Scientist: The surface to be covered, on a bacterial DUF2004 domain-containing protein, is a stretch of strands edged by loops and a helix, with acidic side chains around aromatic ones.

The target is: MSKINHEFFGEIDTEKGVDEQFGEKLDDVRVLWEEEYNGIMTTLWYDSGYEFKVGVLDTFAEFLRNSENYFEKAKEALKCYLKVDDEYIVFHKEELELDISDEICEFVEQMKIEEISLWAGENLISVDFMINPEESDQILCVKFNDSLEVESVDWES

The starting minibinder, 76 residues long, is: MSEEERADRIIKIFVRYYWRYARDPRLARIYKYALRALVEKGRLTVEELLRLIREFFLEALNSEELFEEFLREARA

Co-folded model of the target and the binder:
Amino acid sequence: MSKINHEFFGEIDTEKGVDEQFGEKLDDVRVLWEEEYNGIMTTLWYDSGYEFKVGVLDTFAEFLRNSENYFEKAKEALKCYLKVDDEYIVFHKEELELDISDEICEFVEQMKIEEISLWAGENLISVDFMINPEESDQILCVKFNDSLEVESVDWES
Amino acid sequence: MSEEERADRIIKIFVRYYWRYARDPRLARIYKYALRALVEKGRLTVEELLRLIREFFLEALNSEELFEEFLREARA
């Protein structure tokens, strides 16, 4: 089913490609929908290496409609992550010499959400947190599974 | 440095070059996430990634010289 009409996302076409400049390898990954939702750039991705299941769109819509609750869950996951591995904090204080808190709760409250990626097929939601987007491109990515539970926190750049 | 970490670094540097010389920030973001997805799924090796990036520099920027500059930075 290539064209879908969803109550939240509207009309989407699962066969649209992302960018023809990179040839066939990038034809597998598509942007199906893109909006600035509540001030955060939000993108619905589809990797055609996975089966598209329409029901995941209801899950993504639930996430977005209740995003403040899920952001709080993400912040708790970030605190747990940083208690075990504080290298992200250490990097920003020592290598980049930023004037930021090294107290975990304060650090997490200072982080900004830069992007949300909704991955159809994989059925995964990625929330990208950054401590200082103007001075650092380093991301702590909080990933939610299709039950809307935090699956992992990963340091990405 | 792991293969995935190396690929992530390469993608980051490439996106910066694309942003700087092609002046298309939305497309740069799309390239960043699409290339990362392919690498994370094991669909794209570092060698294949570099070959695709080289094609970009030749096609979009018509500049082997910029690709060589990018490559020096990516390998540092």

Colleague: All structures and binding outcomes here are predicted, not measured. Each mutant is compared with the baseline, the best design so far.

Scientist: Does K41Q in the binder improve binding, or is it a liability?

Colleague: It's a predicted liability. On helix 2, K41 lies against target Y50 and forms a salt bridge with target E122. Glutamine yields no reliable pose, perhaps because the charge is gone.

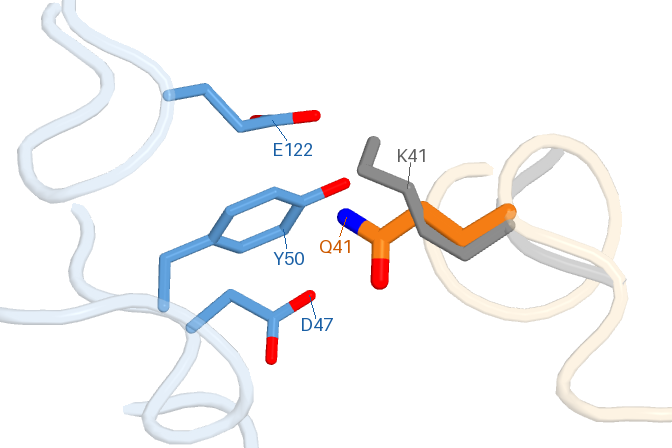
K41Q overlaid on the earlier pose near target D47, Y50 and E122, with the old side chain gray, the new orange and target residues blue. The close-ups each come from a single predicted structure, whose polar contacts are dashed; the text follows the consensus of the predictions, so the two can differ.

Scientist: If we swap in R26Y, does the binder hold on any differently?

Colleague: Yes, its modelled hold weakens. Tyrosine cannot replace this helix 2 arginine's salt bridge to target E34, and the binder's placement becomes uncertain.

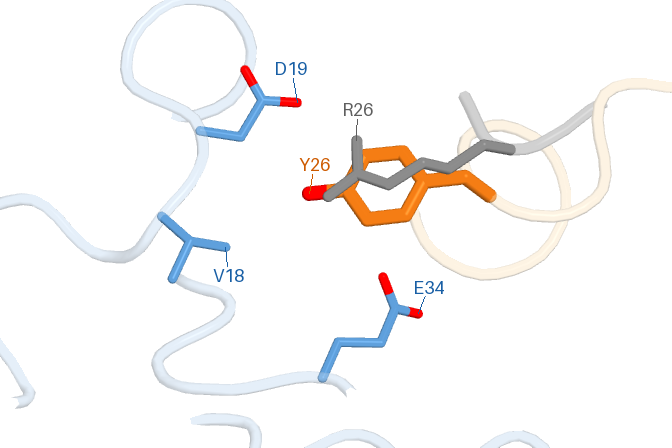
R26Y near target V18, D19 and E34.

Scientist: Does L44F reduce affinity?

Colleague: Yes, predicted affinity falls. This loop leucine only grazes target K25, so its contacts don't explain why the mutant fails to dock convincingly.

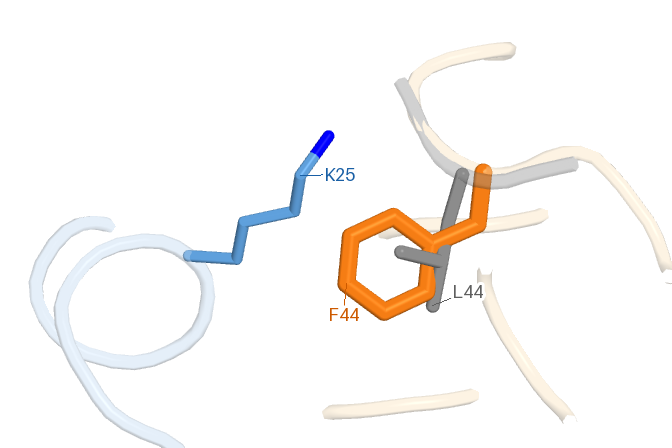
L44F overlaid on the earlier pose, beside target K25.

Scientist: Should I expect A34L to leave binding intact, or change it?

Colleague: Expect a change for the worse. A34 on helix 2 rests against target V29. Leucine gives no dependable pose and may be too bulky there.

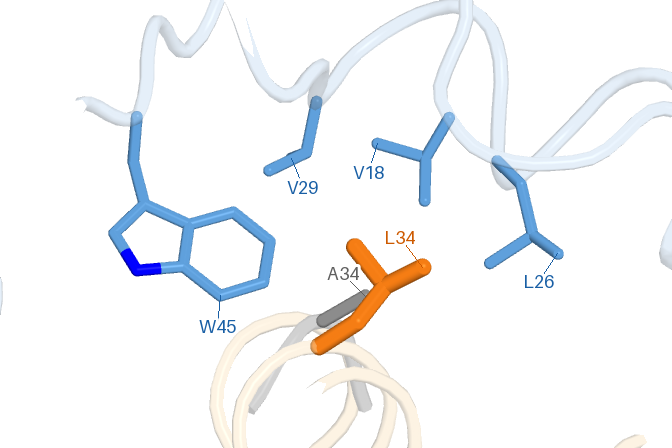
A34L among target V18, L26, V29 and W45.

Scientist: Is R29Q expected to keep, gain or lose binding?

Colleague: It's expected to lose binding. From helix 2, R29 pairs with the target's E34, hydrogen-bonds to its T43 and touches its E115. Shorter, neutral glutamine probably cannot sustain that network, and docking is uncertain.

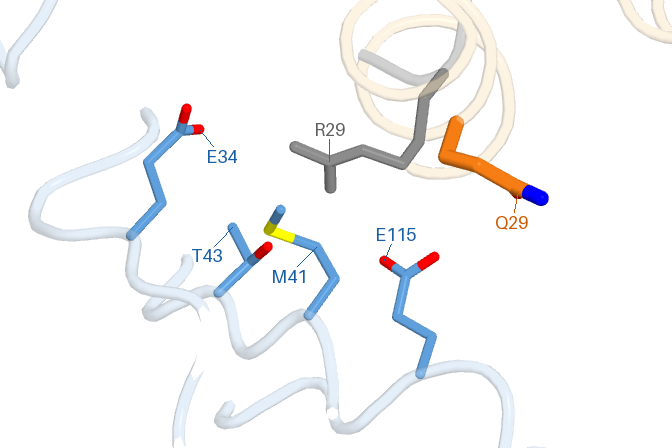
R29Q near target E34, M41, T43 and E115.

Scientist: Does K12R enhance binding?

Colleague: No, it reduces predicted binding. K12 on helix 1 forms a salt bridge with target D137. Arginine leaves the pose unresolved, so charge alone apparently isn't enough.

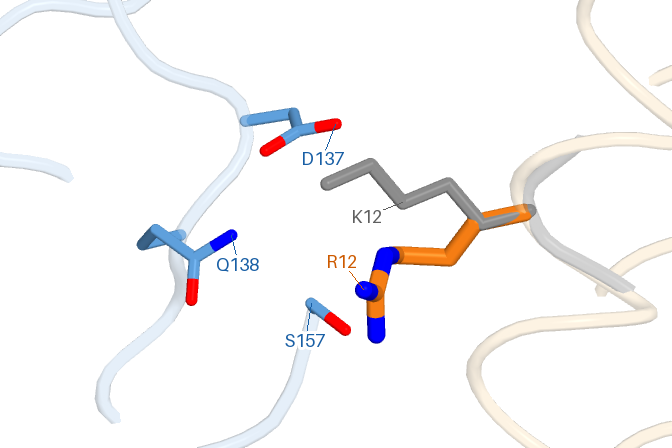
K12R overlaid on the earlier pose, near target D137, Q138 and S157.

Scientist: Is K32Y an improvement or a liability?

Colleague: A large predicted improvement, and the new baseline. On helix 2, lysine only brushes target I139 and S157, whereas tyrosine packs against I139, plausibly covering that nonpolar side chain better. Binder K12 also gains hydrogen bonds to the target backbone at D137 and E156, while binder R36 loses one at S157.

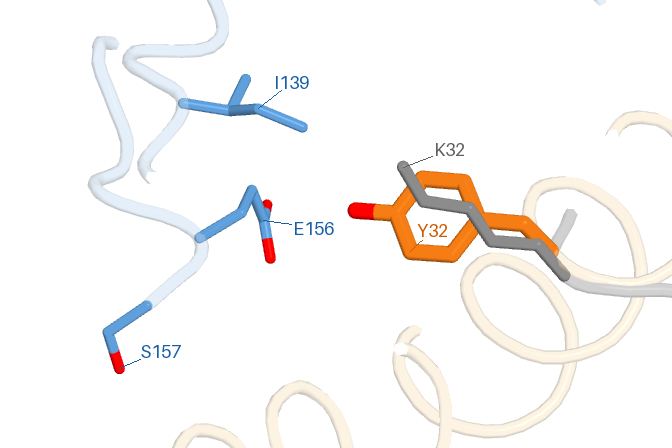
K32Y near target I139, E156 and S157.

Scientist: With K41M, does the binder hold on differently?

Colleague: Yes, far less well in the prediction. Baseline K41 bridges to target D47 and E122. Methionine offers similar length without charge, and no trustworthy pose emerges.

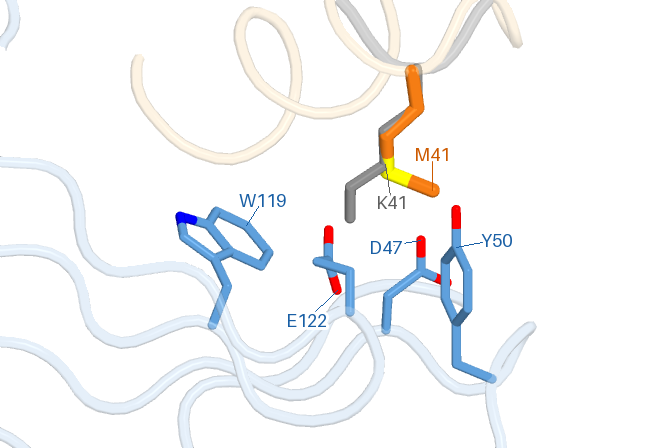
K41M overlaid on the earlier pose, near target D47, Y50, W119 and E122.

Scientist: Does Y31V+Y33H+R43H reduce affinity?

Colleague: Yes, computed affinity drops sharply. On helix 2, Y31 contacts target E20, F22 and L26, while Y33 lies on target W45 and E115 and hydrogen-bonds to D128. The binder's loop residue R43 pairs with target D28 and D47. Smaller side chains and lost charge could each unsettle the pose, but none can be blamed alone.

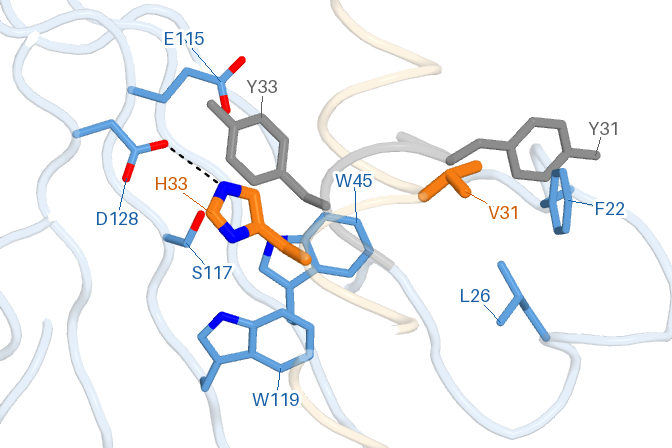
Y31V and Y33H near target F22, L26, W45, E115 and D128.

Scientist: Should Y33F leave binding intact?

Colleague: No, expect it to be much worse. The ring still meets target W45 and E115, but the hydrogen bond and packing with target D128 vanish, as do binder K12's bonds to the target backbone. Only a hydroxyl is removed, suggesting that it anchors this arrangement.

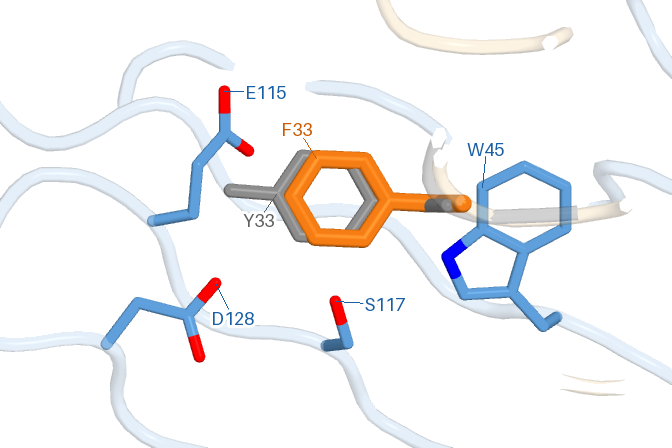
Y33F near target W45, E115, S117 and D128.

Scientist: Would K41L keep, gain or lose binding?

Colleague: It's predicted to lose heavily, with no clear docking position. Like glutamine and methionine, leucine cannot form salt bridges with target D47 and E122, which points to a need for positive charge.

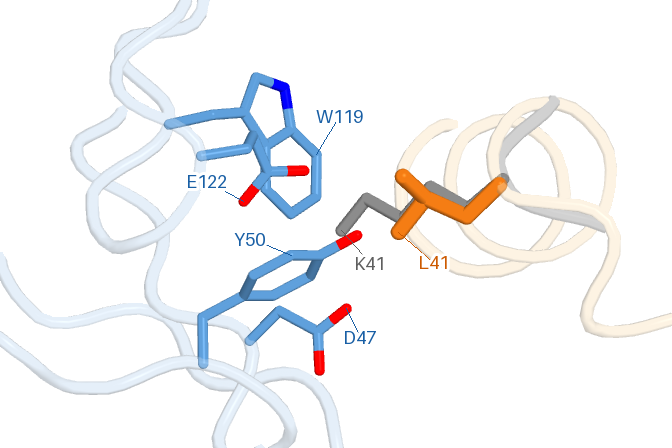
K41L overlaid on the earlier pose, near target D47, Y50, W119 and E122.

Scientist: Does A37Y+K41R+E59R enhance binding?

Colleague: Yes, it enhances predicted binding and becomes the baseline. On helix 2, A37 touches only target W119; tyrosine adds packing with target V29 and D47 and hydrogen bonds to D47 and E122. R41 keeps the bridge to target E122 but not D47. On helix 3, R59 skims target Q21, where glutamate has no lasting contact. Tyrosine looks influential, but these mutations arrive together.

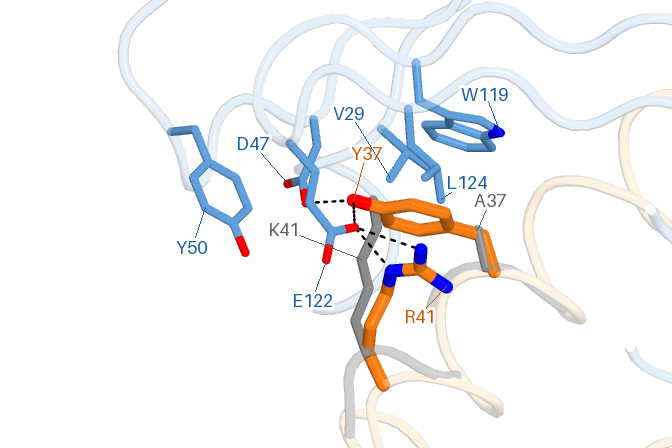
A37Y and K41R near target V29, D47, W119 and E122.

Scientist: If we swap in I30F, does the hold change?

Colleague: Not really; it's modelled as about the same, so the baseline stays. Either helix 2 side chain sits against target F22, V31 and W45, suggesting this hydrophobic patch tolerates a ring without rewarding it.

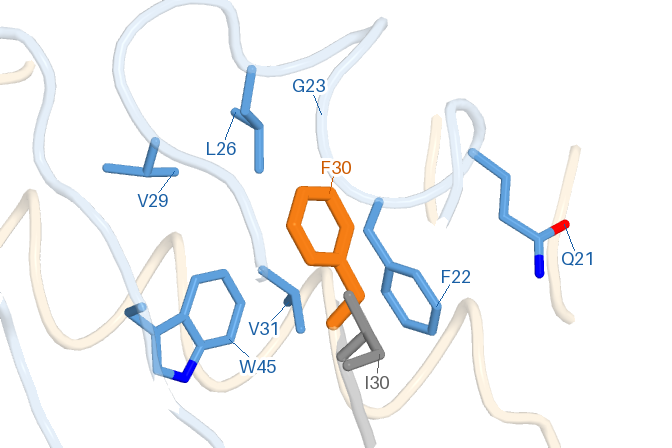
I30F among target F22, V31 and W45.

Scientist: Does L27N reduce affinity?

Colleague: No, predicted affinity is roughly unchanged, and we keep leucine. It has no consistent contact from helix 2 here, and asparagine barely reaches target D19. Gains and losses elsewhere may cancel.

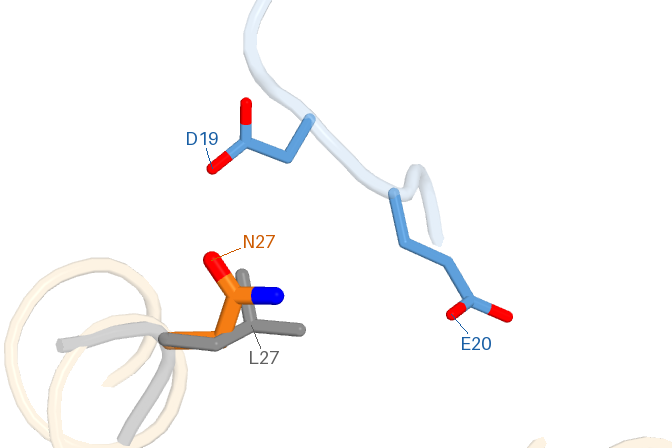
L27N beside target D19 and E20.

Scientist: Should I expect V15A to change binding?

Colleague: Expect a change for the better, giving a new baseline. On helix 1, valine makes no stable contact, while alanine nestles against target S157. Binder K12 gains a hydrogen bond to the backbone of target W155, binder W19 meets target E114, and binder R20 pairs with target D137. The smaller residue may let the helix settle closer, although binder Y32 leaves target I139.

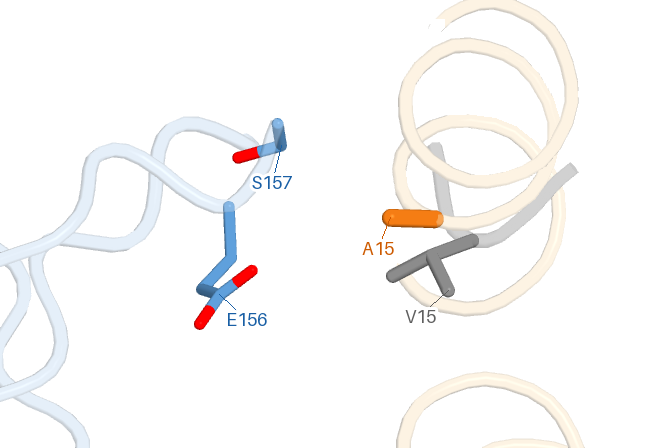
V15A near target E156 and S157, with the old binder overlaid on the new pose.

Scientist: Is A34M+R43M+L44E likely to keep, gain or lose binding?

Colleague: A large loss is predicted, with no credible pose. M34 may crowd target W45, M43 cannot keep the salt bridges to target D28 and D47, and E44 replaces a leucine resting on target K25. Their effects can't be separated.

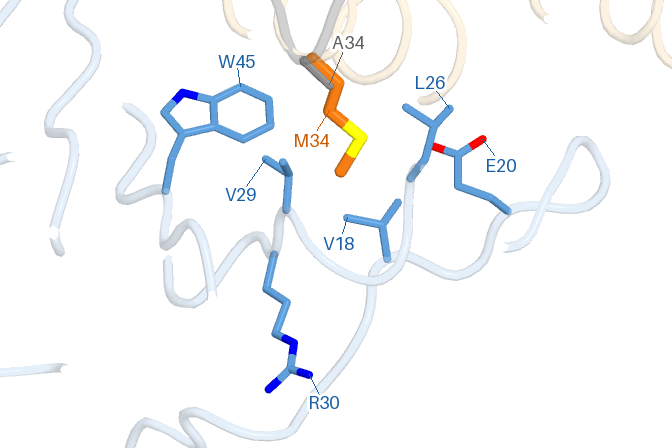
A34M near target L26, V29 and W45.

Scientist: Does W19K enhance binding?

Colleague: No, modelled binding declines. This helix 1 tryptophan covers target E114, M130, P133 and D137 and hydrogen-bonds to the target backbone at P133 and S136. Lysine merely grazes M130 and D137, so charge seems a poor substitute for the broad ring.

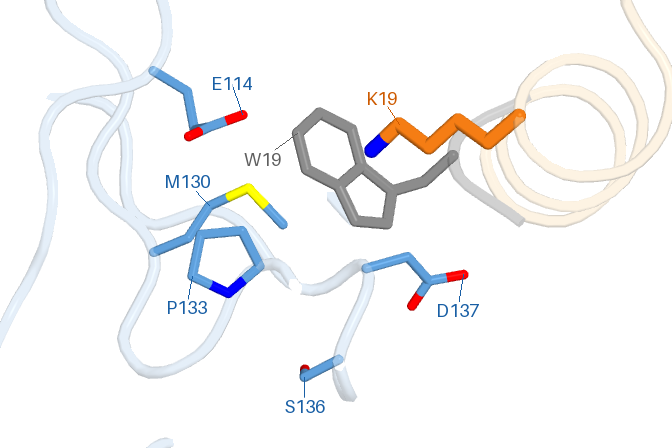
W19K near target E114, M130, P133, S136 and D137.

Scientist: Does Y37V improve binding, or is it a liability?

Colleague: It's a severe predicted liability. Valine retains target W119 but loses the packing with V29 and D47 and both hydrogen bonds. This isolates tyrosine's importance, probably a matter of both reach and hydroxyl.

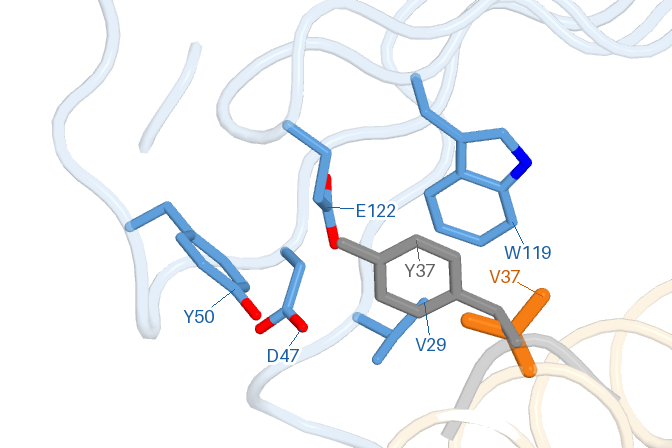
Y37V near target V29, D47, W119 and E122.

Scientist: With R20E, does the binder hold on differently?

Colleague: Yes, its predicted hold loosens. R20 on helix 1 packs and forms a salt bridge with target D137. Glutamate makes no persistent contact, plausibly because the two acids repel.

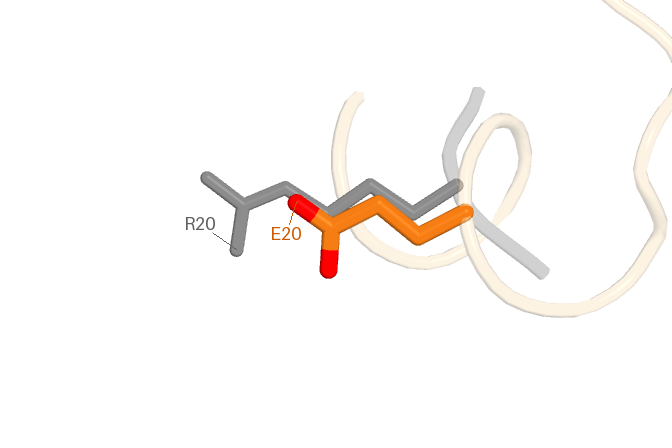
R20E with the old binder overlaid on the new pose and no target residue close enough to draw.

Scientist: Which design comes out best?

Colleague: The one carrying V15A+K32Y+A37Y+K41R+E59R, predicted to bind far better than the start, with a confidently modelled interface.

Its sequence is: MSEEERADRIIKIFARYYWRYARDPRLARIYYYALRYLVERGRLTVEELLRLIREFFLRALNSEELFEEFLREARA

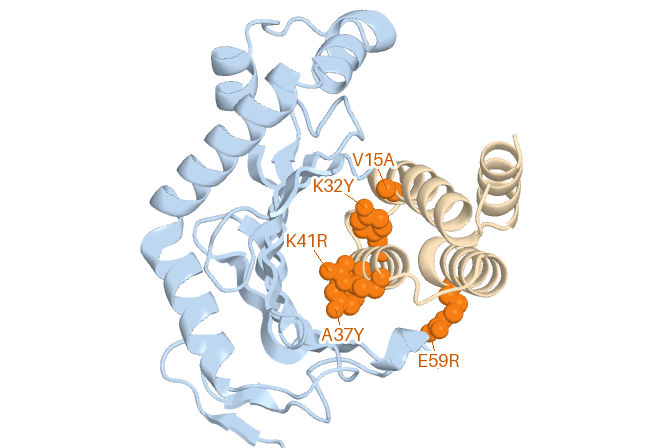
The final complex, with the target pale blue, the binder pale orange and side chains that differ from the start as orange spheres.

Scientist: What does this target want from a binder?

Colleague: The predictions favor a helix 2 whose tyrosines both pack and hydrogen-bond: Y33 with target W45 and D128, and Y37 with target W119, D47 and E122. Tyrosine also beats lysine at binder position 32, and isoleucine or phenylalanine suits position 30. Around these, they favor positive binder residues facing target acids: 20 with D137, 26 and 29 with E34, 41 with E122, and probably 43 with D28 and D47. On helix 1, they prefer lysine at 12, small alanine at 15 and broad tryptophan at 19. They argue against removing those charges, deleting Y33's hydroxyl, shrinking Y37, enlarging A34 or putting phenylalanine at 44.